Q: The target is a Pseudomonas protein containing a microcin J25-processing McjB C-terminal domain, possibly shown here as a single domain. Its site combines a largely hydrophobic helical stretch with nearby loops and charged residues.

Target: MNRDELMNLFDPMQEAELECDGFSRVVASVLIEKGLKPTLMAGTLTIRDRSVQPHFWVTFDGWTIDYQVRRWLGNEPWIPHGVFHQSDTEAVYAGTEVAAYVIPTGIRTLMLMSTKDLISQSQG

Starting 63-residue minibinder: SRDYAAEMQAKIDTLRAIGFAFLGDLVERLSKQLPPRTFYNITSIKIDRVIARFKQILEEAAQ

This is the structural model for those sequences.
């Protein structure tokens, strides 16, 4: 898959209210279901004098997939977002591979629904 | 030493108690499809936000 195809899959997911490792686990699950071999990573992300730990991201075919950088480290133009080559950025990722699961559809749906939608469906 | 299954069950019980029995039943069924720690780590904050938002709605309605 190329960068545009990855962005088409995952850009819509950035509106989900996912926490901690949830976004990266869904990314890994989607790619595994397509018969691909992503790597789910956990560790430390550092950009200049800012860092976050623990942090989760996915690597695949030379791409880094990380839509959560700006949540933790800010919105400056030198802060990457989405699908990128680490070498094109100032980001330093240090971590280890962690187990990835194919997330069952019902759980993935729960993870991707907003709090507002969940309340509306439960009341309605 | 954390009992993730017990902590999730407490949240499920709370959902049922505040009137979200359908969501409580759904979460209970889904919680059995992954290891307890994994399920807790990817869902617990969303469940907490639902509970907190509903309590806020009730407090506003009591005005």
């Amino acid at each position: 898959m190329n960068r545009d195809e990855l962005m088409n899959l995952f850009d819509p997911m950035q509106e989900a209210e996912l926490e901690c490792d949830g976004f990266s686990r869904v990314v890994a699950s989607v790619l595994i279901e397509k018969g691909l071999k992503p790597t789910l990573m956990a560790g430390t992300l550092t950009i200049r004098d800012r860092s976050v730990q623990p942090h989760f991201w996915v690597t695949f075919d030379g791409w880094t997939i990380d839509y959560q950088v700006r949540r933790w480290l800010g919105n400056e133009p030198w802060i990457p977002h989405g699908v990128f080559h680490q070498s094109d950025t100032e980001a330093v990722y240090a971590g280890t591979e962690v187990a990835a699961y194919v997330i069952p559809t019902g759980i993935r749906t729960l993870m991707l629904m907003s709090t507002k939608d969940l309340i509306s469906q439960s009341q309605g | 030493s954390r009992d993730y299954a017990a902590e999730m069950q407490a949240k499920i019980d709370t959902l049922r108690a505040i009137g979200f029995a359908f969501l409580g039943d759904l979460v209970e069924r889904l919680s059995k499809q992954l290891p307890p720690r994994t399920f807790y780590n990817i869902t617990s904050i969303k469940i907490d936000r639902v509970i907190a938002r509903f309590k806020q709605i009730l407090e506003e309605a009591a005005q």

How should I read the comparisons?

A: Structures and outcomes alike are model predictions, so experiments might disagree. Each candidate edits the incumbent, the best binder so far. Edited residues are the binder's, and the residues they touch are the target's.

Q: Leu30 touches target Gly106, Ile107 and Leu110; Phe39 touches Ile107; Ile42, Met111; and Arg53, Thr115 and Ile119. Where does L30F/F39W/I42L/R53K land?

A: Far below the start, as predicted, with no reliable placement. Larger rings may crowd Ile107, but no edit is isolated.

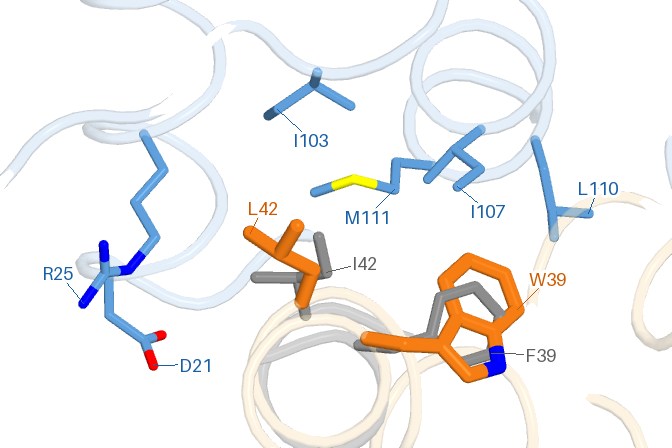
I42L and F39W near target Ile107 and Met111, with old side chains gray, new ones orange and target residues blue. Here and below, any dashes link polar atoms that lie close in one sampled model; a bond that most other predictions lack is treated as absent in the text.

Q: Loop residue Phe20 rests against target Ile119 and Ser122. What's F20L likely to do to binding?

A: Likely enhance it greatly, making this the incumbent. Leucine keeps both contacts, while binder Phe22 reaches Ser122, and binder Leu23 meets Leu118 and hydrogen-bonds through its backbone to Ser122. The smaller side chain may let its neighbours settle closer.

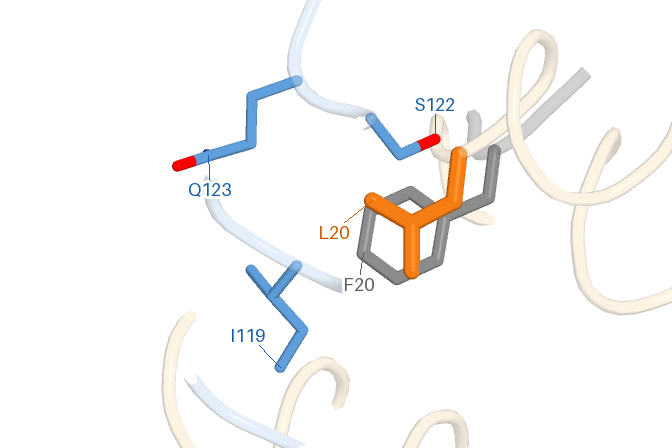
F20L beside target Ile119 and Ser122.

Q: In helix 3, Ile45 touches target Glu19, while Lys46 meets Leu118 and hydrogen-bonds to the Met111 and Met113 backbones. What's the verdict on I45L/K46E?

A: Unfavorable: much weaker predicted binding, without a dependable pose. Glutamate cannot donate lysine's hydrogen bonds, which may contribute.

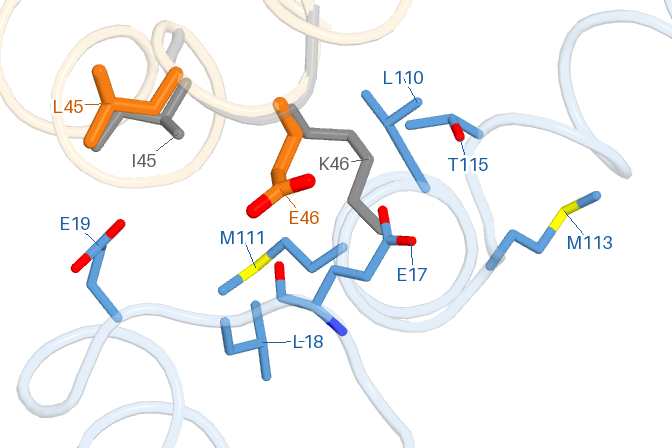
K46E and I45L overlaid on the earlier pose, near target Glu19, Met111 and Met113.

Q: Binder Leu20, Phe22 and Leu23 gather around target Ser122, and Leu30 covers Leu110. What is the net effect of L20G/F22M/L23I/L30A?

A: A large predicted loss, with placement uncertain. Glycine and alanine plausibly remove too much hydrophobic surface.

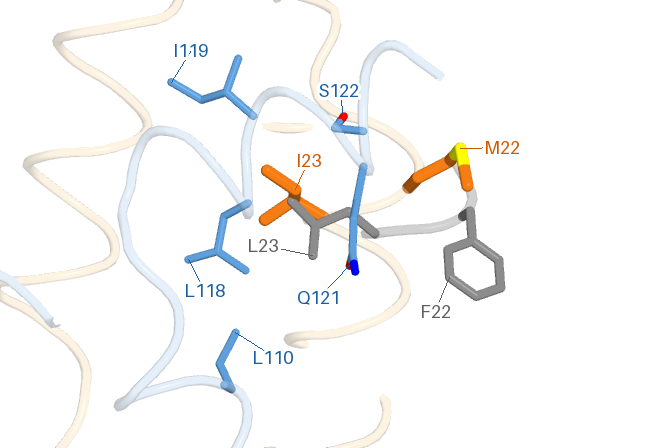
L23I and F22M near target Leu118 and Ser122.

Q: Arg53, in helix 3, now touches target Ile119. Where does R53M land?

A: About on par in the predictions, so the incumbent stays. Methionine adds contacts with Thr115 and Lys116, without evident benefit.

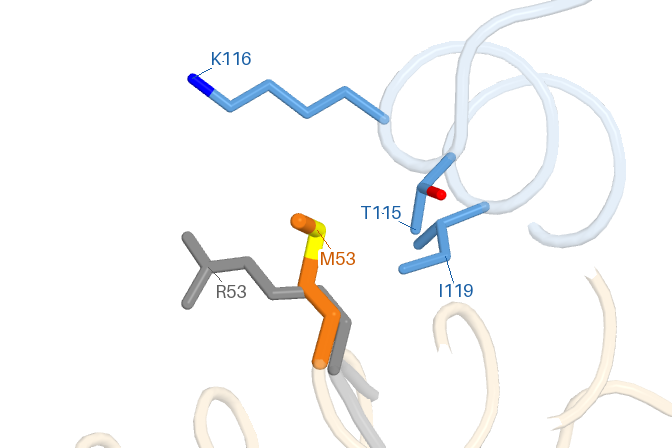
R53M beside target Thr115, Lys116 and Ile119.

Q: Leu20 touches target Ile119 and Ser122; Arg49 salt-bridges Glu19 but lies near Arg71. What's L20D/R49D likely to do?

A: Likely diminish binding sharply. Asp20 loses Ile119, Asp49 only grazes Thr115, and binder Leu23 loses its contacts. Acids probably suit neither the hydrophobic patch nor Glu19's neighbourhood.

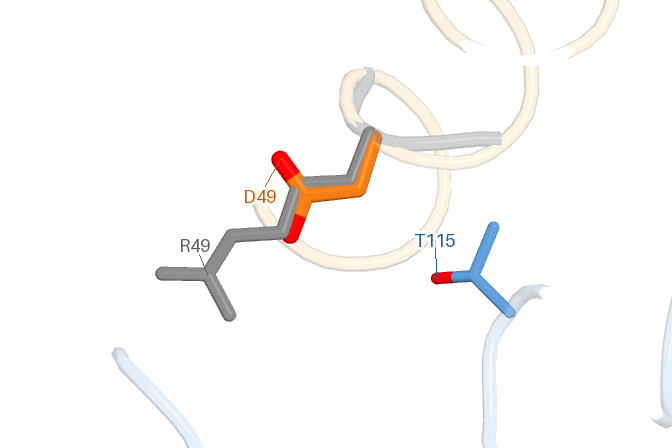
R49D near target Thr115, with the old binder overlaid on the new pose.

Q: Leu30, in helix 2, covers target Gly106, Ile107 and Leu110. What's the verdict on L30H?

A: Strongly unfavorable for predicted binding. Histidine keeps the first two contacts but loses Leu110, suggesting that a polar ring fits this nonpolar surface poorly.

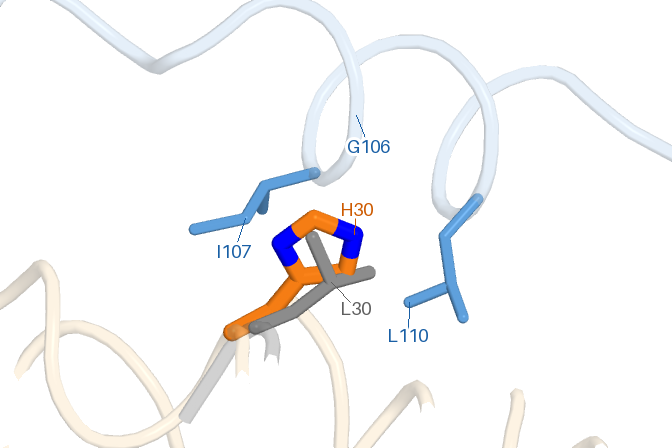
L30H against target Gly106, Ile107 and Leu110.

Q: Leu23 touches target Leu118, Leu30 and Thr43 touch Leu110, and Lys46 bonds to the target backbone. What is the net effect of L23Q/L30I/T43V/K46V?

A: A large computed loss, with no trustworthy pose. Valine cannot replace lysine's bonds, though any of these edits could contribute.

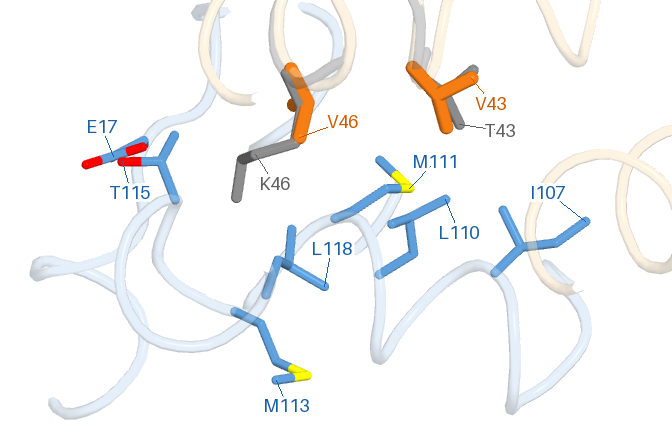
K46V and T43V overlaid on the earlier pose, near target Leu110, Met111 and Met113.

Q: With Thr43 on target Leu110 and Lys46 bonded to Met111 and Met113, where does T43W/K46F land?

A: Far below the incumbent, by prediction. The pose is unresolved, but two bulky rings may crowd the site while sacrificing those bonds.

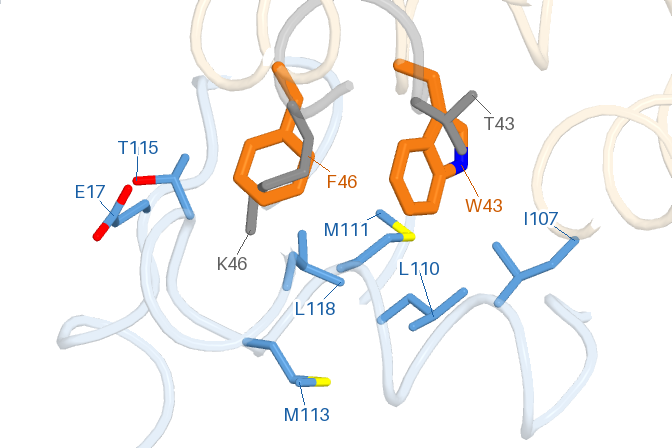
K46F and T43W near target Leu110, Met111 and Met113.

Q: Phe22, in helix 2, touches target Ser122; Ile42, in helix 3, touches Met111. What's F22P/I42L likely to do?

A: Likely enhance binding, and both edits carry forward. Pro22 retains Ser122, and Leu42 adds Arg25 and Ile103, although binder Leu23 loses its hydrogen bond. Leucine's shape may fit better, but the credit cannot be divided.

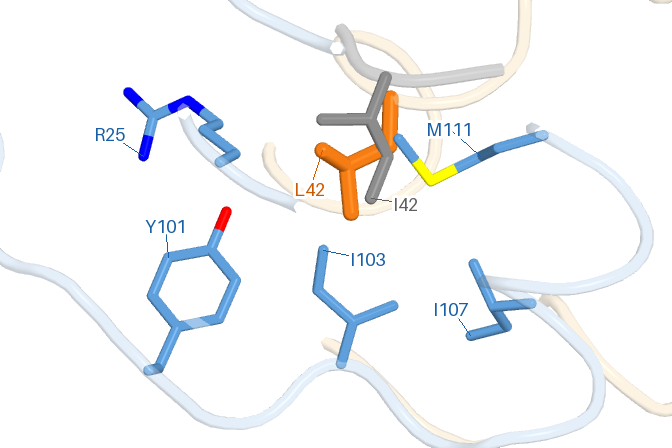
I42L among target Arg25, Ile103 and Met111.

Q: Pro22 touches target Ser122, Ile45 grazes Glu19, Arg53 meets Ile119, and Phe54 meets Ile119 and Gln123. What's the verdict on P22K/I45R/R53M/F54Q?

A: Favorable: stronger predicted binding, and a new incumbent. Arg45 salt-bridges Glu19 and Asp21, Met53 adds Thr115 and Lys116, Lys22 keeps Ser122, and Gln54 only brushes its partners. Binder Leu23 regains its hydrogen bond, and binder Arg49 bonds to Glu17's backbone. Charge pairing plausibly helps, though it isn't isolated.

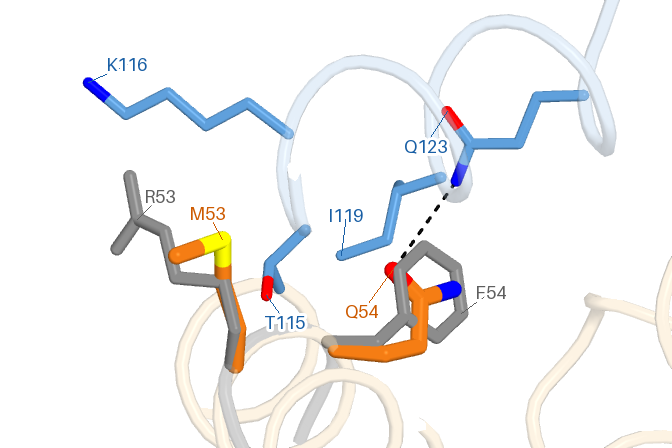
R53M and F54Q near target Thr115, Lys116, Ile119 and Gln123.

Q: Leu30 covers target Gly106, Ile107 and Leu110; Arg45 pairs with Glu19 and Asp21. What is the net effect of L30R/R45M?

A: A loss in modelled binding. Arg30 gives up Leu110, and Met45 touches Glu19 without salt bridges. Either change could be responsible.

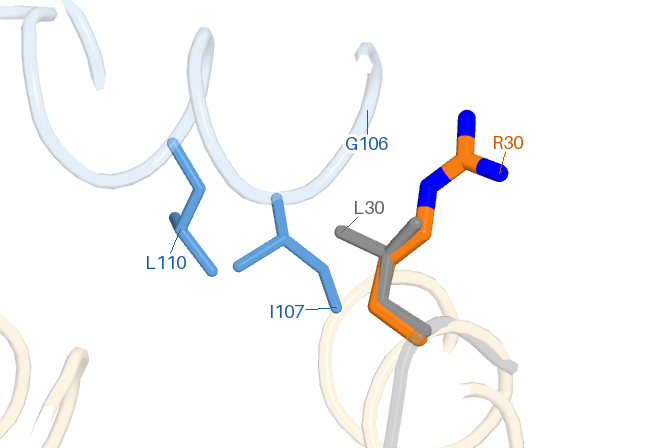
L30R beside target Gly106, Ile107 and Leu110.

Q: Leu23 touches target Leu118 and Ser122, and Leu42 meets Arg25, Ile103 and Met111. Val27 skims Leu110; Gln54 skims Ile119 and Gln123. Where does L23P/V27S/L42Q/Q54E land?

A: Far below the incumbent in the predictions, with no settled placement. Proline may distort helix 2, and the polar replacements may weaken packing.

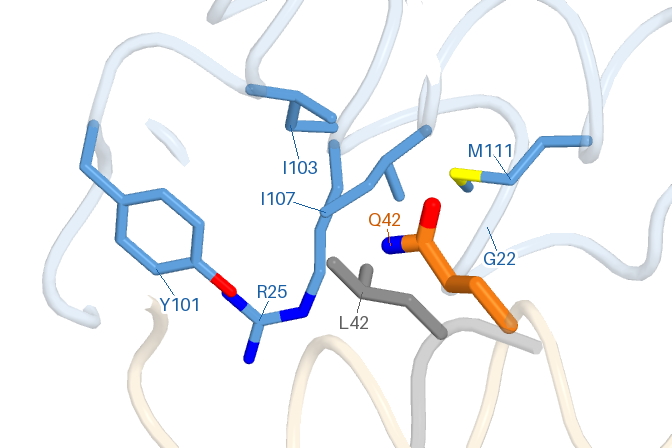
L42Q overlaid on the earlier pose, near target Arg25, Ile103 and Met111.

Q: Lys11, in helix 1, has no consistent target contact; Arg45 bridges target Glu19 and Asp21. What's K11P/R45D likely to do?

A: Likely diminish binding. Pro11 also lacks a regular partner, and Asp45 hardly reaches Glu19. Charge repulsion is plausible, as is helix disruption by proline.

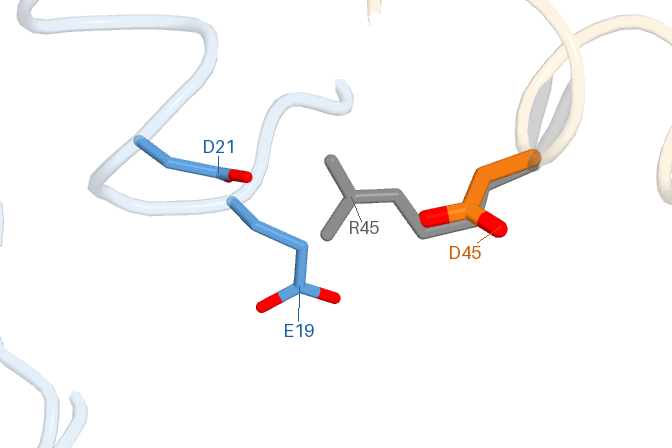
R45D near target Glu19 and Asp21.

Q: Loop residue Leu34 touches target Pro104 and Ile107; Lys46 bonds to Met111 and Met113. What's the verdict on L34N/K46I?

A: Unfavorable: weaker predicted binding. Asn34 keeps only Ile107, and Ile46 rests on Met111 without hydrogen bonds. Both losses may matter.

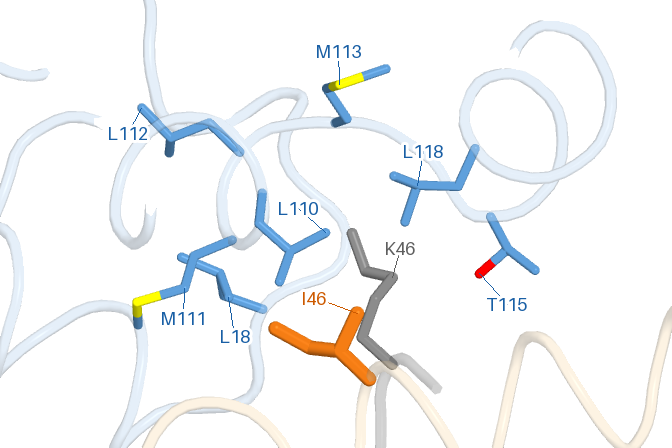
K46I near target Met111, Met113 and Leu118.

Q: Leu23 meets target Leu118 and Ser122; Leu42 meets Arg25, Ile103 and Met111. What is the net effect of L23R/L42K?

A: A large predicted loss, despite hydrogen bonds from Arg23 to Gln121 and Leu118's backbone, and from Lys42 to Tyr101. Lys42 sits near positive Arg25, so repulsion and charge burial may outweigh them.

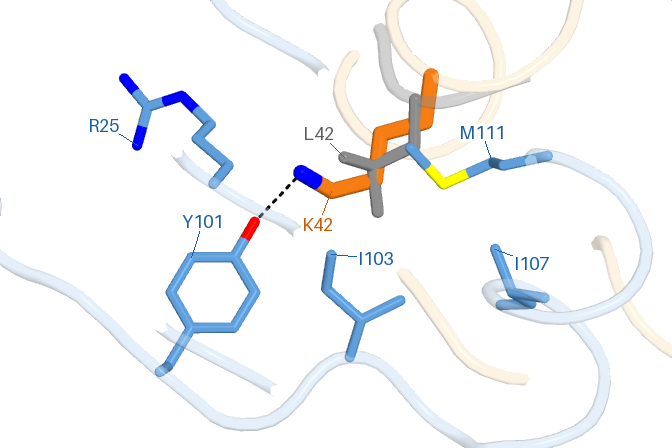
L42K among target Arg25, Tyr101 and Met111.

Q: Ala17, in helix 1, makes no lasting target contact. Where does A17K land?

A: Roughly level in the predictions, so the incumbent stays. Lysine finds no steady partner either, which probably explains it.

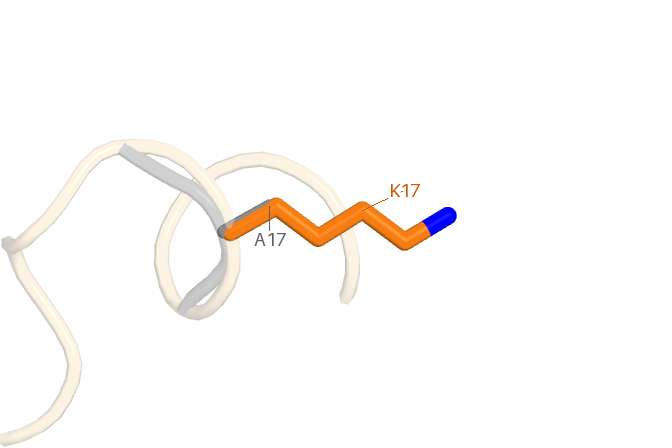
A17K, with no target residue close enough to draw.

Q: Leu34 touches target Pro104 and Ile107; Val50 sits against Thr115, Leu118 and Ile119. What's L34Y/V50S likely to do?

A: Likely diminish binding. Tyr34 adds Tyr101 and a hydrogen bond to Val102's backbone, but Ser50 only skims valine's partners. Lost hydrophobic packing may outweigh the additions.

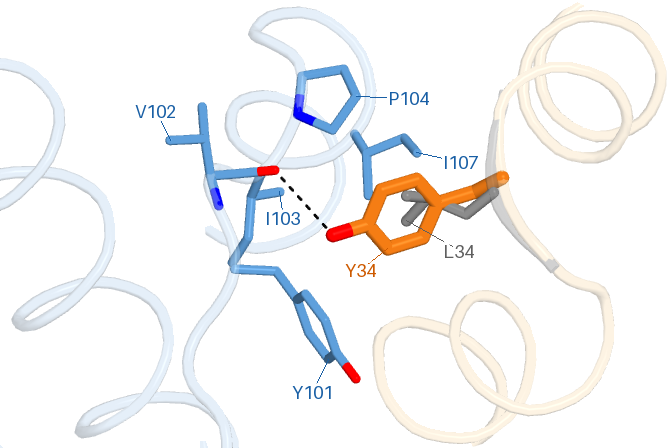
L34Y near target Tyr101, Val102 and Pro104.

Q: Leu23 lies against target Leu118, and Leu42 against Arg25, Ile103 and Met111. What's the verdict on L23Y/L42F?

A: Unfavorable: much weaker predicted binding. Those contacts persist, Tyr23 adds Leu110 and Phe42 adds Tyr101, so contacts don't explain the result.

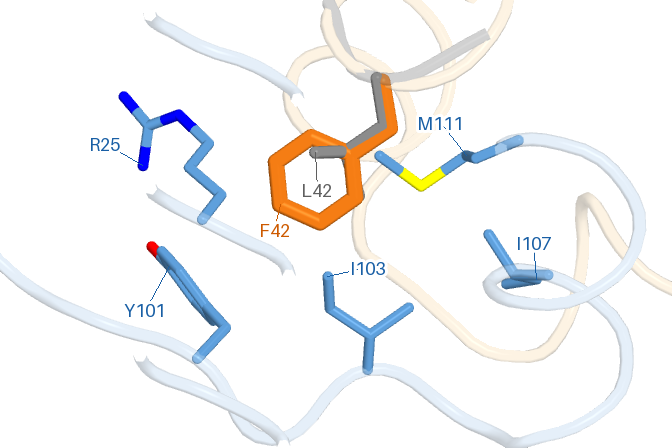
L42F among target Arg25, Tyr101, Ile103 and Met111.

Q: Which candidate ranks best overall?

A: The one carrying F20L, F22K, I42L, I45R, R53M and F54Q relative to the start. It is predicted to bind far better, with a confidently modelled interface.

Its sequence: SRDYAAEMQAKIDTLRAIGLAKLGDLVERLSKQLPPRTFYNLTSRKIDRVIAMQKQILEEAAQ

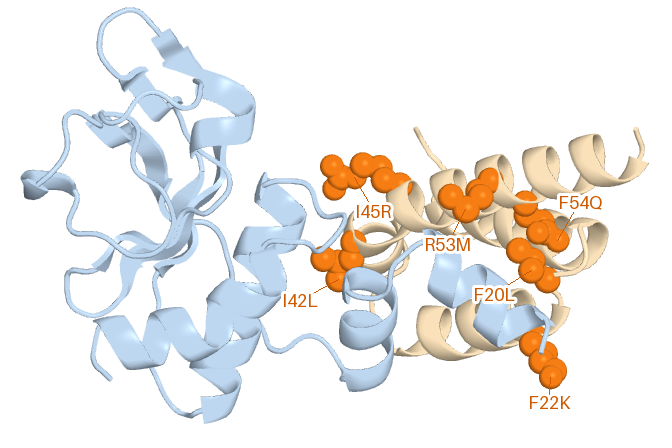
The final complex, with the target pale blue, the binder pale orange and side chains that differ from the start as orange spheres.

Q: What does this target want from a binder?

A: The predictions favor moderately sized aliphatic side chains on its hydrophobic surface: binder Leu20 on target Ile119, Leu23 on Leu118, Leu30 on Ile107 and Leu110, Leu42 on Ile103 and Met111, and Val50 on Leu118 and Ile119. They also favor positive residues with specific partners: binder Lys46 bonding to the Met111 and Met113 backbones, and binder Arg45 and Arg49 facing target Glu17, Glu19 and Asp21. Binder positions 17, 22 and 53 appear more tolerant.

The predictions argue against phenylalanine at binder position 20 and histidine at 30. Less certainly, since the evidence comes from combined edits, they disfavor replacing Lys46, acids at 20, 45 or 49, serine at 50, and charged or aromatic side chains at 23 and 42.